# Side-chain replacements in an antibody against an NTF2 family protein

The target, a nuclear transport factor 2 family protein from Actinomycetes: MCEGSGTVSVLDELVRMETEGWQALTTPSGADYYDEHLTANAMMAFPFGVMGREEAVESLRAGDPWASFEISEPQVVELTDDSAILVYRASAQREGAPAYTAVMTSVFVREDGRWLLAFHQQSPT

The starting antibody Fv: VH: EVKLEESGGGLVQPGGSMKLSCVASRFTSDNYSYNWVRQSPEKGLEWVAQINRKSLNYATHYAESVKGRFTISRDDSKSSVYLQMNNLRAEDTGIYYCTGNGHANWGQGTLVTVSA VL: DIVMTQAAPSVPVTPGESVSISCRSSKSLVSFFMEDNLYWFLQRPGQSPQLLIYRASYRASGVPDRFSGSGSGTAFTLRISRVEAEDVGVYYCMQSLYRPHTFGAGTKLELK

Computed backbone of the complex, before any changes:
């Protein structure tokens, strides 16, 4: 029982983290958020290959911010006390474009008491 | 559908100044980012400047070739976007388009000629 | 700056033919969110550019289905099937993933 007692579940923590990331991606400061919240060895997997930490931050820093987003159906798989997988549905829209929808997989690890994003993959729907 | 109309172009001497205007219709302008793109025979289409929507704090961005000389601004109460151009050079000559909605919408363009 | 290269400056065409126009970028245009931020525009004589294709392969509203886009990463193609006289003009590719937004030099479609 996590609610009502003042404790926060891992699911709630990671949903807050991911929501903060998406909120940052709607602003000019989105890349700065991930520059601070990615692990040193973070990677993102795509059909075209792997994007490392520096390429991911560069891609986010140079691009236009999202106009809006929505997160739904979050689920967590706790691997260890210091690692977990968050899976959720995202819907996001660029100015002048149809919404992008995908199932998102984010792997978090705890380093020095902080959750950091270690791995990310998207399955477009 | 947004409609964009540019005005303010004309003939100007090198080193002179000029201000372009773009009026947007059919949308609330504070939820819309705008760009200026220019076109010349020598350089083709060239992005010049962007001003973001209100929720992005109206952040501005400039092509390196115009930084320090050009200023993009907007007045949402008039649904208008402006480009103040100072210290104009011959290479600034071209047709200037106002664009919005991720470059989905373009005005008709206004001609700027920088010539002695 | 990302360089957008359209190798063919012009393509002569007979009405009814199909043609392809190529565009290459100096850097992958695939974003963190698996979008190819590649756009195609048509500028007809005396007109401003008109959006044809966004995100490499999606037709803009009102664009006929004889226009199609393909490619990913650094190599992109615009195909025009059954070319009509009204398709004459200059076709530009553009990337908007990185600032400055950059355009190709254009490929002029001319009637034979």
């Amino acid at each position: 029982m996590c609610e009502g007692s003042g404790t926060v579940s891992v699911l709630d923590e990671l949903v807050r983290m991911e929501t903060e990331g998406w909120q940052a991606l709607t602003t000019p400061s989105g890349a700065d958020y991930y520059d601070e919240h990615l692990t040193a060895n973070a990677m993102m997997a795509f059909p075209f290959g792997v994007m490392g930490r520096e390429e991911a931050v560069e891609s986010l820093r140079a691009g236009d911010p999202w106009a809006s987003f929505e997160i739904s159906e979050p689920q967590v798989v706790e691997l260890t006390d210091d690692s977990a997988i968050l899976v959720y549905r995202a819907s996001a829209q660029r100015e002048g474009a149809p919404a992008y929808t995908a199932v998102m997989t984010s792997v978090f690890v705890r380093e020095d008491g902080r959750w950091l994003l270690a791995f990310h993959q998207q399955s477009p729907t | 559908e947004v409609k964009l109309e540019e005005s303010g172009g004309g003939l100007v001497q090198p080193g002179g100044s000029m201000k372009l205007s773009c009026v947007a219709s059919r949308f609330t302008s504070d939820n819309y980012s705008y760009n200026w793109v220019r076109q010349s025979p020598e350089k083709g289409l060239e992005w010049v400047a962007q001003i973001n929507r209100k929720s992005l704090n109206y952040a501005t961005h400039y092509a390196e070739s115009v930084k320090g000389r050009f200023t993009i601004s907007r007045d949402d109460s008039k649904s208008s976007v402006y480009l103040q151009m100072n210290n104009l050079r011959a290479e600034d000559t071209g047709i200037y388009y106002c664009t919005g909605n991720g470059h989905a919408n373009w005005g008709q363009g206004t001609l700027v000629t920088v010539s002695a | 700056d990302i360089v957008m290269t359209q190798a063919a400056p012009s393509v002569p065409v007979t009405p009814g033919e199909s043609v392809s126009i190529s565009c290459r970028s100096s850097k992958s245009l695939v974003s963190f969110f698996m979008e190819d931020n590649l756009y195609w525009f048509l500028q007809r004589p005396g007109q401003s550019p008109q959006l044809l294709i966004y995100r490499a392969s999606y037709r803009a509203s009102g664009v006929p289905d004889r226009f199609s886009g393909s490619g990913s990463g650094t190599a992109f193609t615009l195909r025009i099937s059954r070319v009509e006289a009204e398709d004459v003009g200059v076709y530009y590719c553009m990337q908007s993933l990185y600032r400055p937004h950059t355009f190709g030099a254009g490929t002029k479609l001319e009637l034979k």

The site combined a largely hydrophobic patch, including target Trp22, Leu25, Met44, Phe46 and Leu60, with loops carrying Asp64, Arg94 and Glu95. Light-chain CDR-L1 lay against the patch, while the heavy chain hydrogen-bonded to the Glu95 loop. Residues are numbered sequentially along each chain. All structures and binding outcomes here came from computational prediction, not experiment.

Trial 1. Replacing light-chain phenylalanine 32 to arginine and tyrosine 98 to isoleucine lowered predicted affinity. Phe32 had rested against target Met44, Ala56, Leu60 and His120, and Tyr98 against Ala62. The variant could not be placed reliably. A charge among mostly nonpolar neighbours was a plausible cause, but the replacements were not separated.

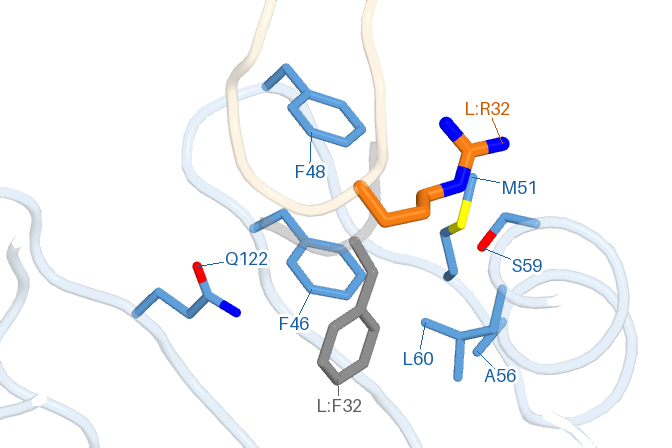
Light-chain phenylalanine 32 (gray) to arginine (orange), with target residues in blue, including Phe46, Ala56 and Leu60. Each close-up shows one of several predicted models, with close polar atoms joined by dashes; the text goes by what most predictions agree on, which may be fewer bonds.

Trial 2. With light-chain phenylalanine 33 to aspartate and tyrosine 98 to asparagine, predicted binding was reduced, and no dependable pose emerged. Phe33 had nestled among target Trp22, Leu25, Trp66, Tyr100 and Gln122. Burying a carboxylate there would probably be costly, though losing the ring at light-chain 98 may also have mattered.

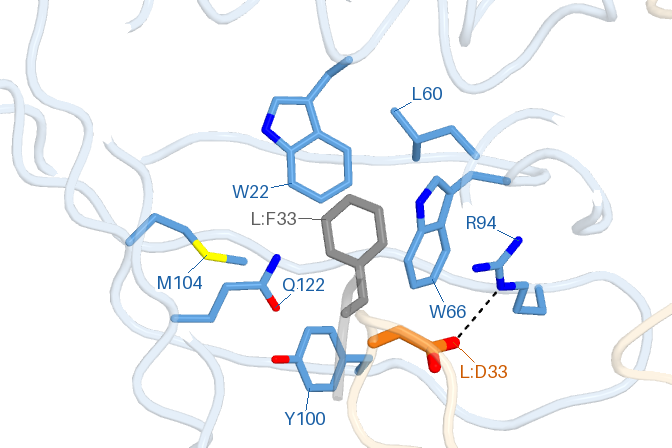
Light-chain phenylalanine 33 to aspartate, near target Trp22, Trp66 and Tyr100.

Trial 3. Light-chain lysine 27 to arginine left predicted binding essentially unchanged. Both side chains formed a salt bridge with target Glu58, suggesting that either positive group would serve. The starting design remained the current lead.

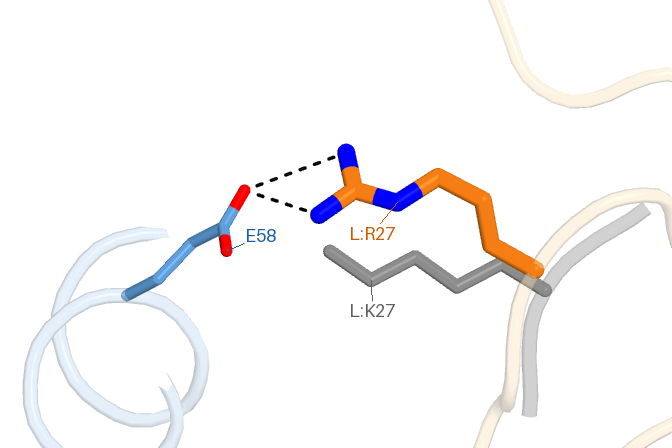
Light-chain lysine 27 to arginine, beside target Glu58.

Trial 4. The pairing of heavy-chain serine 33 to arginine with light-chain glutamate 35 to threonine underperformed in silico. Ser33 had hydrogen-bonded to target Glu95 through both backbone and side chain, and Glu35 had formed a salt bridge with target Arg94. The variant's pose was uncertain. Crowding by arginine, loss of the charge pair, or both could have loosened the hold on this loop.

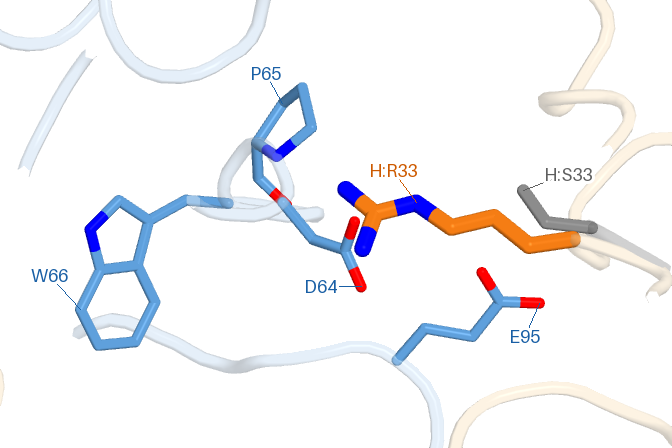
Heavy-chain serine 33 to arginine, with the variant overlaid on the earlier pose, near target Asp64, Trp66 and Glu95.

Trial 5. Predicted affinity was lower after light-chain phenylalanine 32 to serine, and no convincing complex was found. Made alone, this replacement pointed to the ring's importance: a small polar group presumably could not cover target Met44, Ala56 and Leu60.

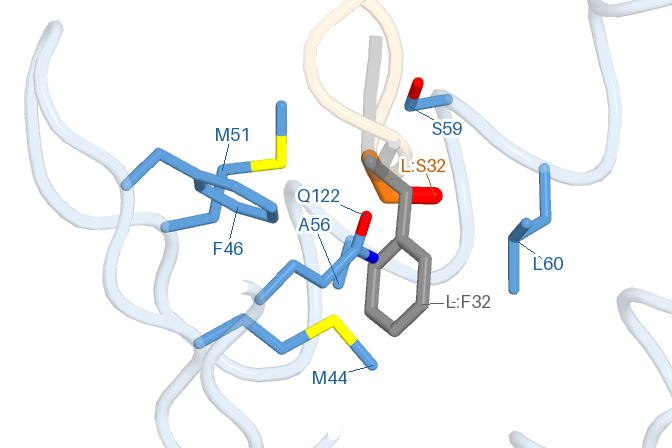
Light-chain phenylalanine 32 to serine, near target Met44, Ala56 and Leu60.

Trial 6. Light-chain phenylalanine 33 to valine, together with tyrosine 98 to histidine, made little difference to predicted binding and was not kept. Val33 still met target Trp22, Trp66, Tyr100 and Gln122 but fell short of Leu25, while His98 stayed against Ala62. Keeping one position hydrophobic and the other aromatic apparently sufficed here.

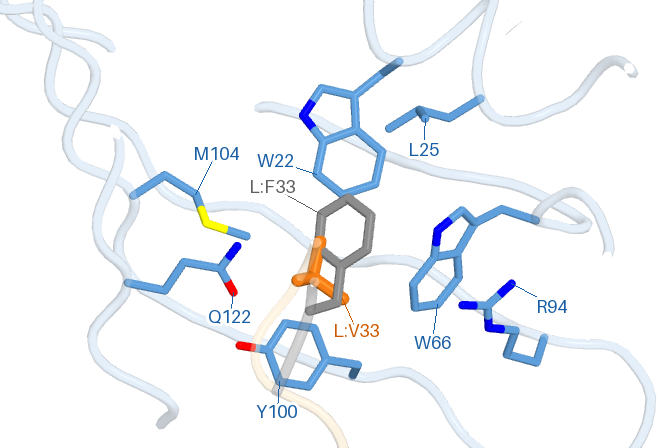
Light-chain phenylalanine 33 to valine, near target Trp22, Leu25 and Trp66.

Trial 7. Heavy-chain asparagine 101 to arginine performed about as well as the current lead in silico and was not adopted. A hydrogen bond to the backbone of target Gly96 gave way to simple packing against that residue, so the bond seemed dispensable.

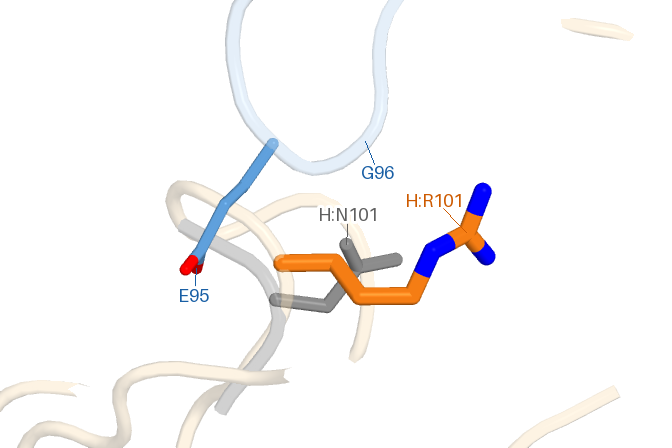
Heavy-chain asparagine 101 to arginine, beside target Glu95 and Gly96.

Trial 8. After light-chain methionine 34 to glycine and histidine 101 to tyrosine, the modelled interface improved greatly, and this became the current lead. Met34 had leaned on target Phe46, Pro47, Gln122 and Pro124, whereas Gly34 only grazed the surface. His101 had scarcely reached target Asp64, but the longer Tyr101 hydrogen-bonded to it.

In the new lead, light-chain Phe32 also reached target Tyr34, Leu38, Met51 and Leu117, and Phe33 reached Glu18, Tyr34, Leu117 and His120. Glycine may have let the loop settle differently, but neither replacement could be credited alone.

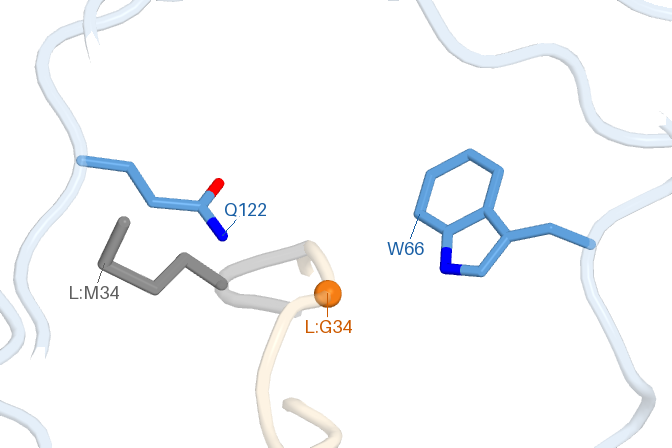
Light-chain methionine 34 to glycine, with the old binder overlaid on the new pose, near target Trp66 and Gln122.

Trial 9. With light-chain phenylalanine 33 to methionine, predicted binding was roughly unchanged. Met33 kept target Trp22, Leu25 and His120, gave up Glu18, Tyr34 and Leu117, and lay against Trp66 and Met104. A flexible hydrophobic chain seemed an adequate substitute in this setting, but Phe33 stayed.

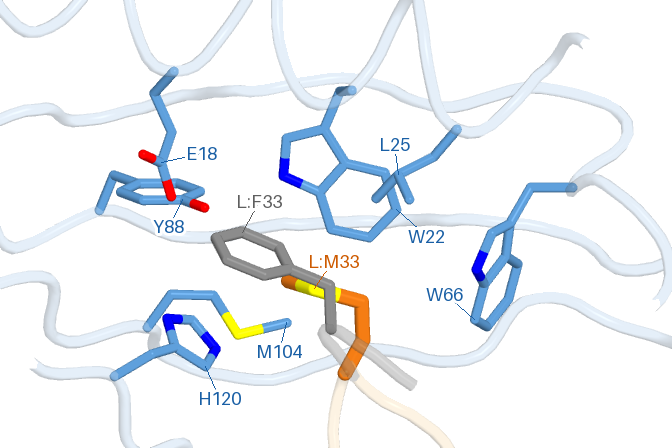
Light-chain phenylalanine 33 to methionine, near target Trp22, Leu25, Met104 and His120.

Trial 10. Light-chain glycine 34 to glutamine reduced predicted binding. Unlike glycine, Gln34 pressed against target Phe46 and Gln122 and hydrogen-bonded to the latter's backbone, while light-chain Arg55 lost touch with target Tyr100. The added contacts did not pay off, perhaps because glycine's size or flexibility suited the loop better.

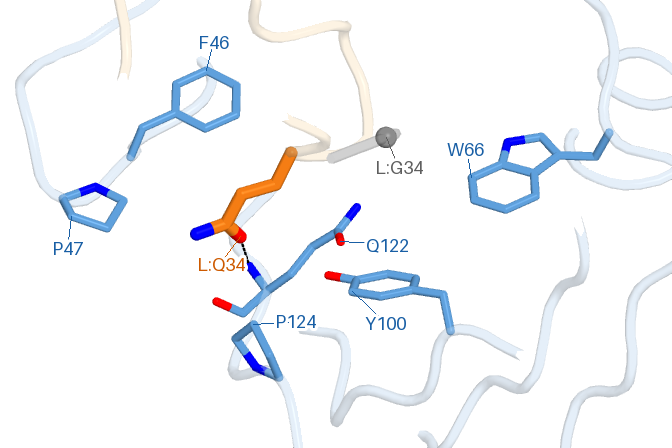
Light-chain glycine 34 to glutamine, near target Phe46, Pro47 and Gln122.

Trial 11. Predicted affinity was far lower with light-chain tyrosine 98 to leucine, which left no trustworthy pose. Tyr98 had lain against target Ser59 and Ala62. A flat ring may suit this stretch of helix better than a branched chain, consistent with the earlier tolerance of histidine.

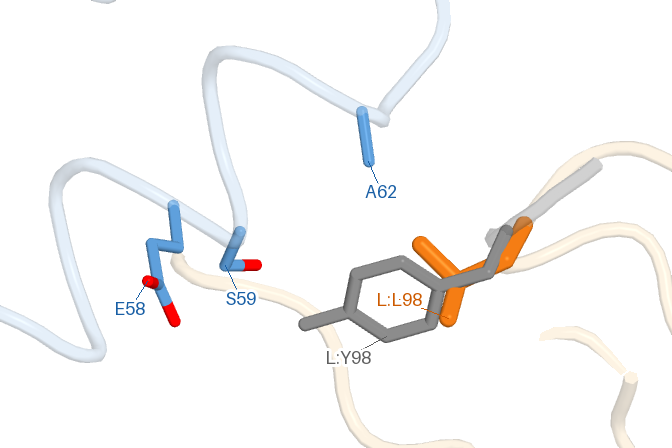
Light-chain tyrosine 98 to leucine, near target Glu58, Ser59 and Ala62.

Trial 12. When light-chain phenylalanine 32 to leucine was combined with leucine 97 to phenylalanine, the modelled interface deteriorated. Leu32 held target Met44, Ala56 and Leu60 but missed Tyr34, Leu38, Met51 and Leu117. Phe97 packed against Ser59 and Gly63, which leucine had only brushed. An underfilled pocket was a likely explanation, though Phe97 could have contributed.

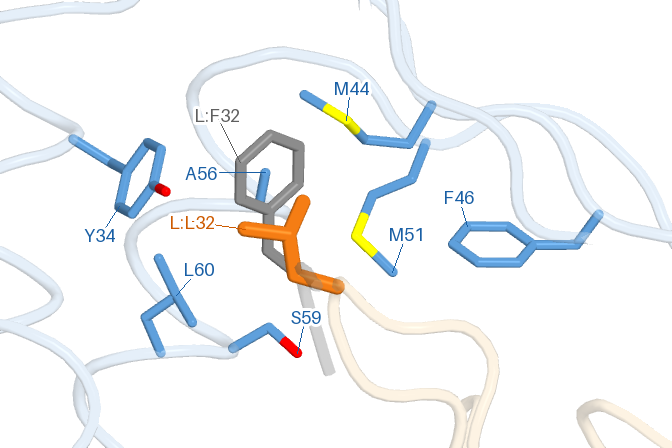
Light-chain phenylalanine 32 to leucine, near target Tyr34, Met44, Met51 and Leu60.

Trial 13. Light-chain serine 96 to glycine improved predicted binding and gave the new current lead. Neither residue made lasting contact with the target. Elsewhere, light-chain Val30 traded target Phe48 for Met51, and light-chain Ser31 gained a hydrogen bond to target Arg94. The effect was presumably indirect, perhaps through CDR-L3 letting neighbouring CDR-L1 shift.

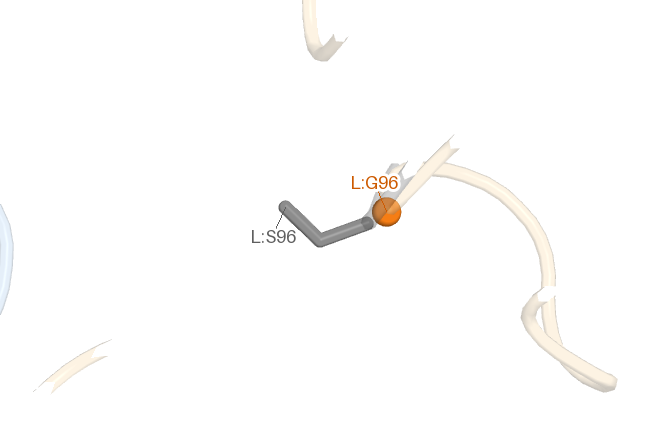
Light-chain serine 96 to glycine, with no target residue near enough to show.

Trial 14. Light-chain phenylalanine 33 to methionine with alanine 56 to leucine underperformed badly in silico. Met33 retained target Trp22 and Leu25 but lost Glu18, Tyr34, Leu117 and His120, and light-chain Phe32 slipped away from Leu38, Met51 and Leu117. Light-chain 56 had no stable target contact either way, although adjacent Arg55 came near the like-charged target Arg94. Since methionine had been tolerated before, Leu56 or the combination with Gly96 might have been responsible.

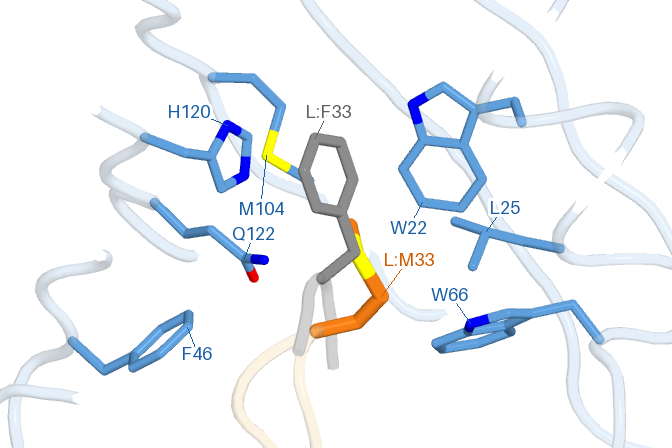
Light-chain phenylalanine 33 to methionine, near target Trp22, Leu25 and Trp66.

Trial 15. Predicted binding fell with heavy-chain leucine 56 to valine and light-chain arginine 55 to tyrosine. Val56 preserved the packing against target Pro28 and Pro65. Arg55 had hydrogen-bonded to the backbone of target Pro98 and rested on Tyr100, whereas Tyr55 turned to Arg94, which lost its bond to light-chain Ser31. That rearrangement may have been the cost, but it was not isolated.

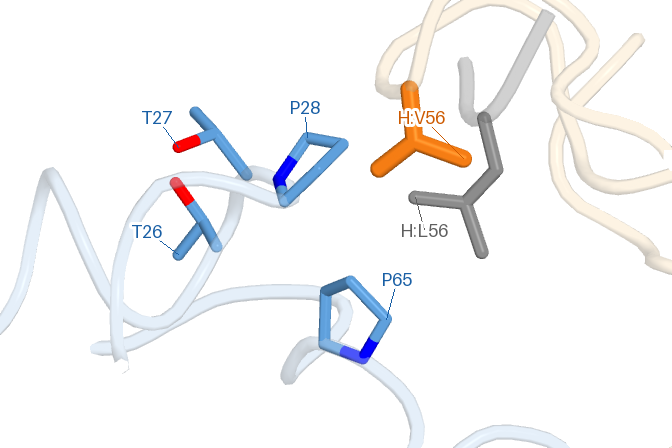
Heavy-chain leucine 56 to valine, near target Pro28 and Pro65.

Trial 16. Heavy-chain leucine 56 to valine, now with light-chain tyrosine 54 to arginine, lowered predicted affinity. Val56 again kept both prolines. Tyr54 had covered target Ala97 and Pro98, while Arg54 kept Ala97 and hydrogen-bonded to the Gly96 backbone. Aromatic rings pack well on proline, so losing that contact may have hurt, although the shared valine could not be ruled out.

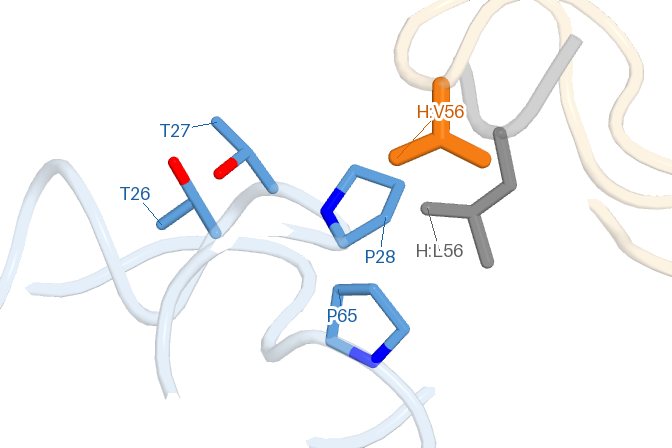
Heavy-chain leucine 56 to valine, beside target Thr27, Pro28 and Pro65.

Trial 17. The modelled interface deteriorated sharply with light-chain valine 30 to leucine and phenylalanine 33 to methionine. Leu30 touched target Phe46 and Met51 just as valine had. Met33 and light-chain Phe32 shed the same packing as in trial 14, and the bond from light-chain Ser31 to target Arg94 disappeared. The recurrence hinted that methionine suited this lead poorly, though it was never tried alone alongside Gly96.

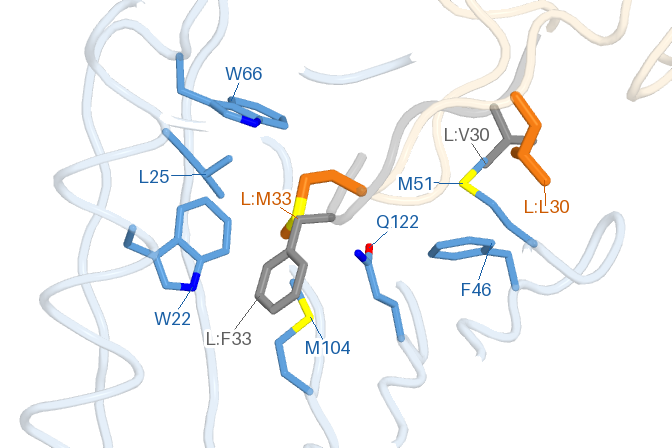
Light-chain phenylalanine 33 to methionine and valine 30 to leucine, near target Trp22, Phe46, Met51 and Trp66.

The best design came from trial 13 and carried three light-chain replacements: methionine 34 to glycine, serine 96 to glycine and histidine 101 to tyrosine. It far outperformed the start in silico, with moderate confidence in its predicted interface.

The final sequence: VH: EVKLEESGGGLVQPGGSMKLSCVASRFTSDNYSYNWVRQSPEKGLEWVAQINRKSLNYATHYAESVKGRFTISRDDSKSSVYLQMNNLRAEDTGIYYCTGNGHANWGQGTLVTVSA VL: DIVMTQAAPSVPVTPGESVSISCRSSKSLVSFFGEDNLYWFLQRPGQSPQLLIYRASYRASGVPDRFSGSGSGTAFTLRISRVEAEDVGVYYCMQGLYRPYTFGAGTKLELK

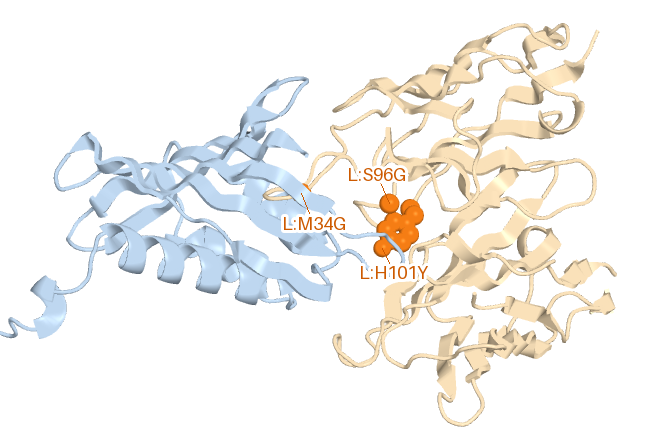
The final complex, with the target in pale blue, the binder in pale orange and the replaced side chains as orange spheres.

Against this target, the predictions favored two hydrophobic anchors on the light chain: Phe32 among target Tyr34, Leu38, Met44 and Leu60, and Phe33 against Trp22 and Leu25. Position 33 tolerated other nonpolar residues only in some settings. The predictions also favored glycine at light-chain 34 and 96, and an aromatic ring at 98 against target Ser59 and Ala62.

Around that core, the preferred design paired light-chain Lys27 with target Glu58, light-chain Arg99 and Tyr101 with Asp64, and heavy-chain Ser33 and Arg53 with Glu95. Light-chain Ser31 held target Arg94, and light-chain Tyr54 and Arg55 held the loop around Pro98. The predictions argued against charged or small polar residues at the anchors, a long side chain at light-chain 34, and replacements that drew Phe32 away from target Leu38 and Met51, even when new contacts appeared elsewhere.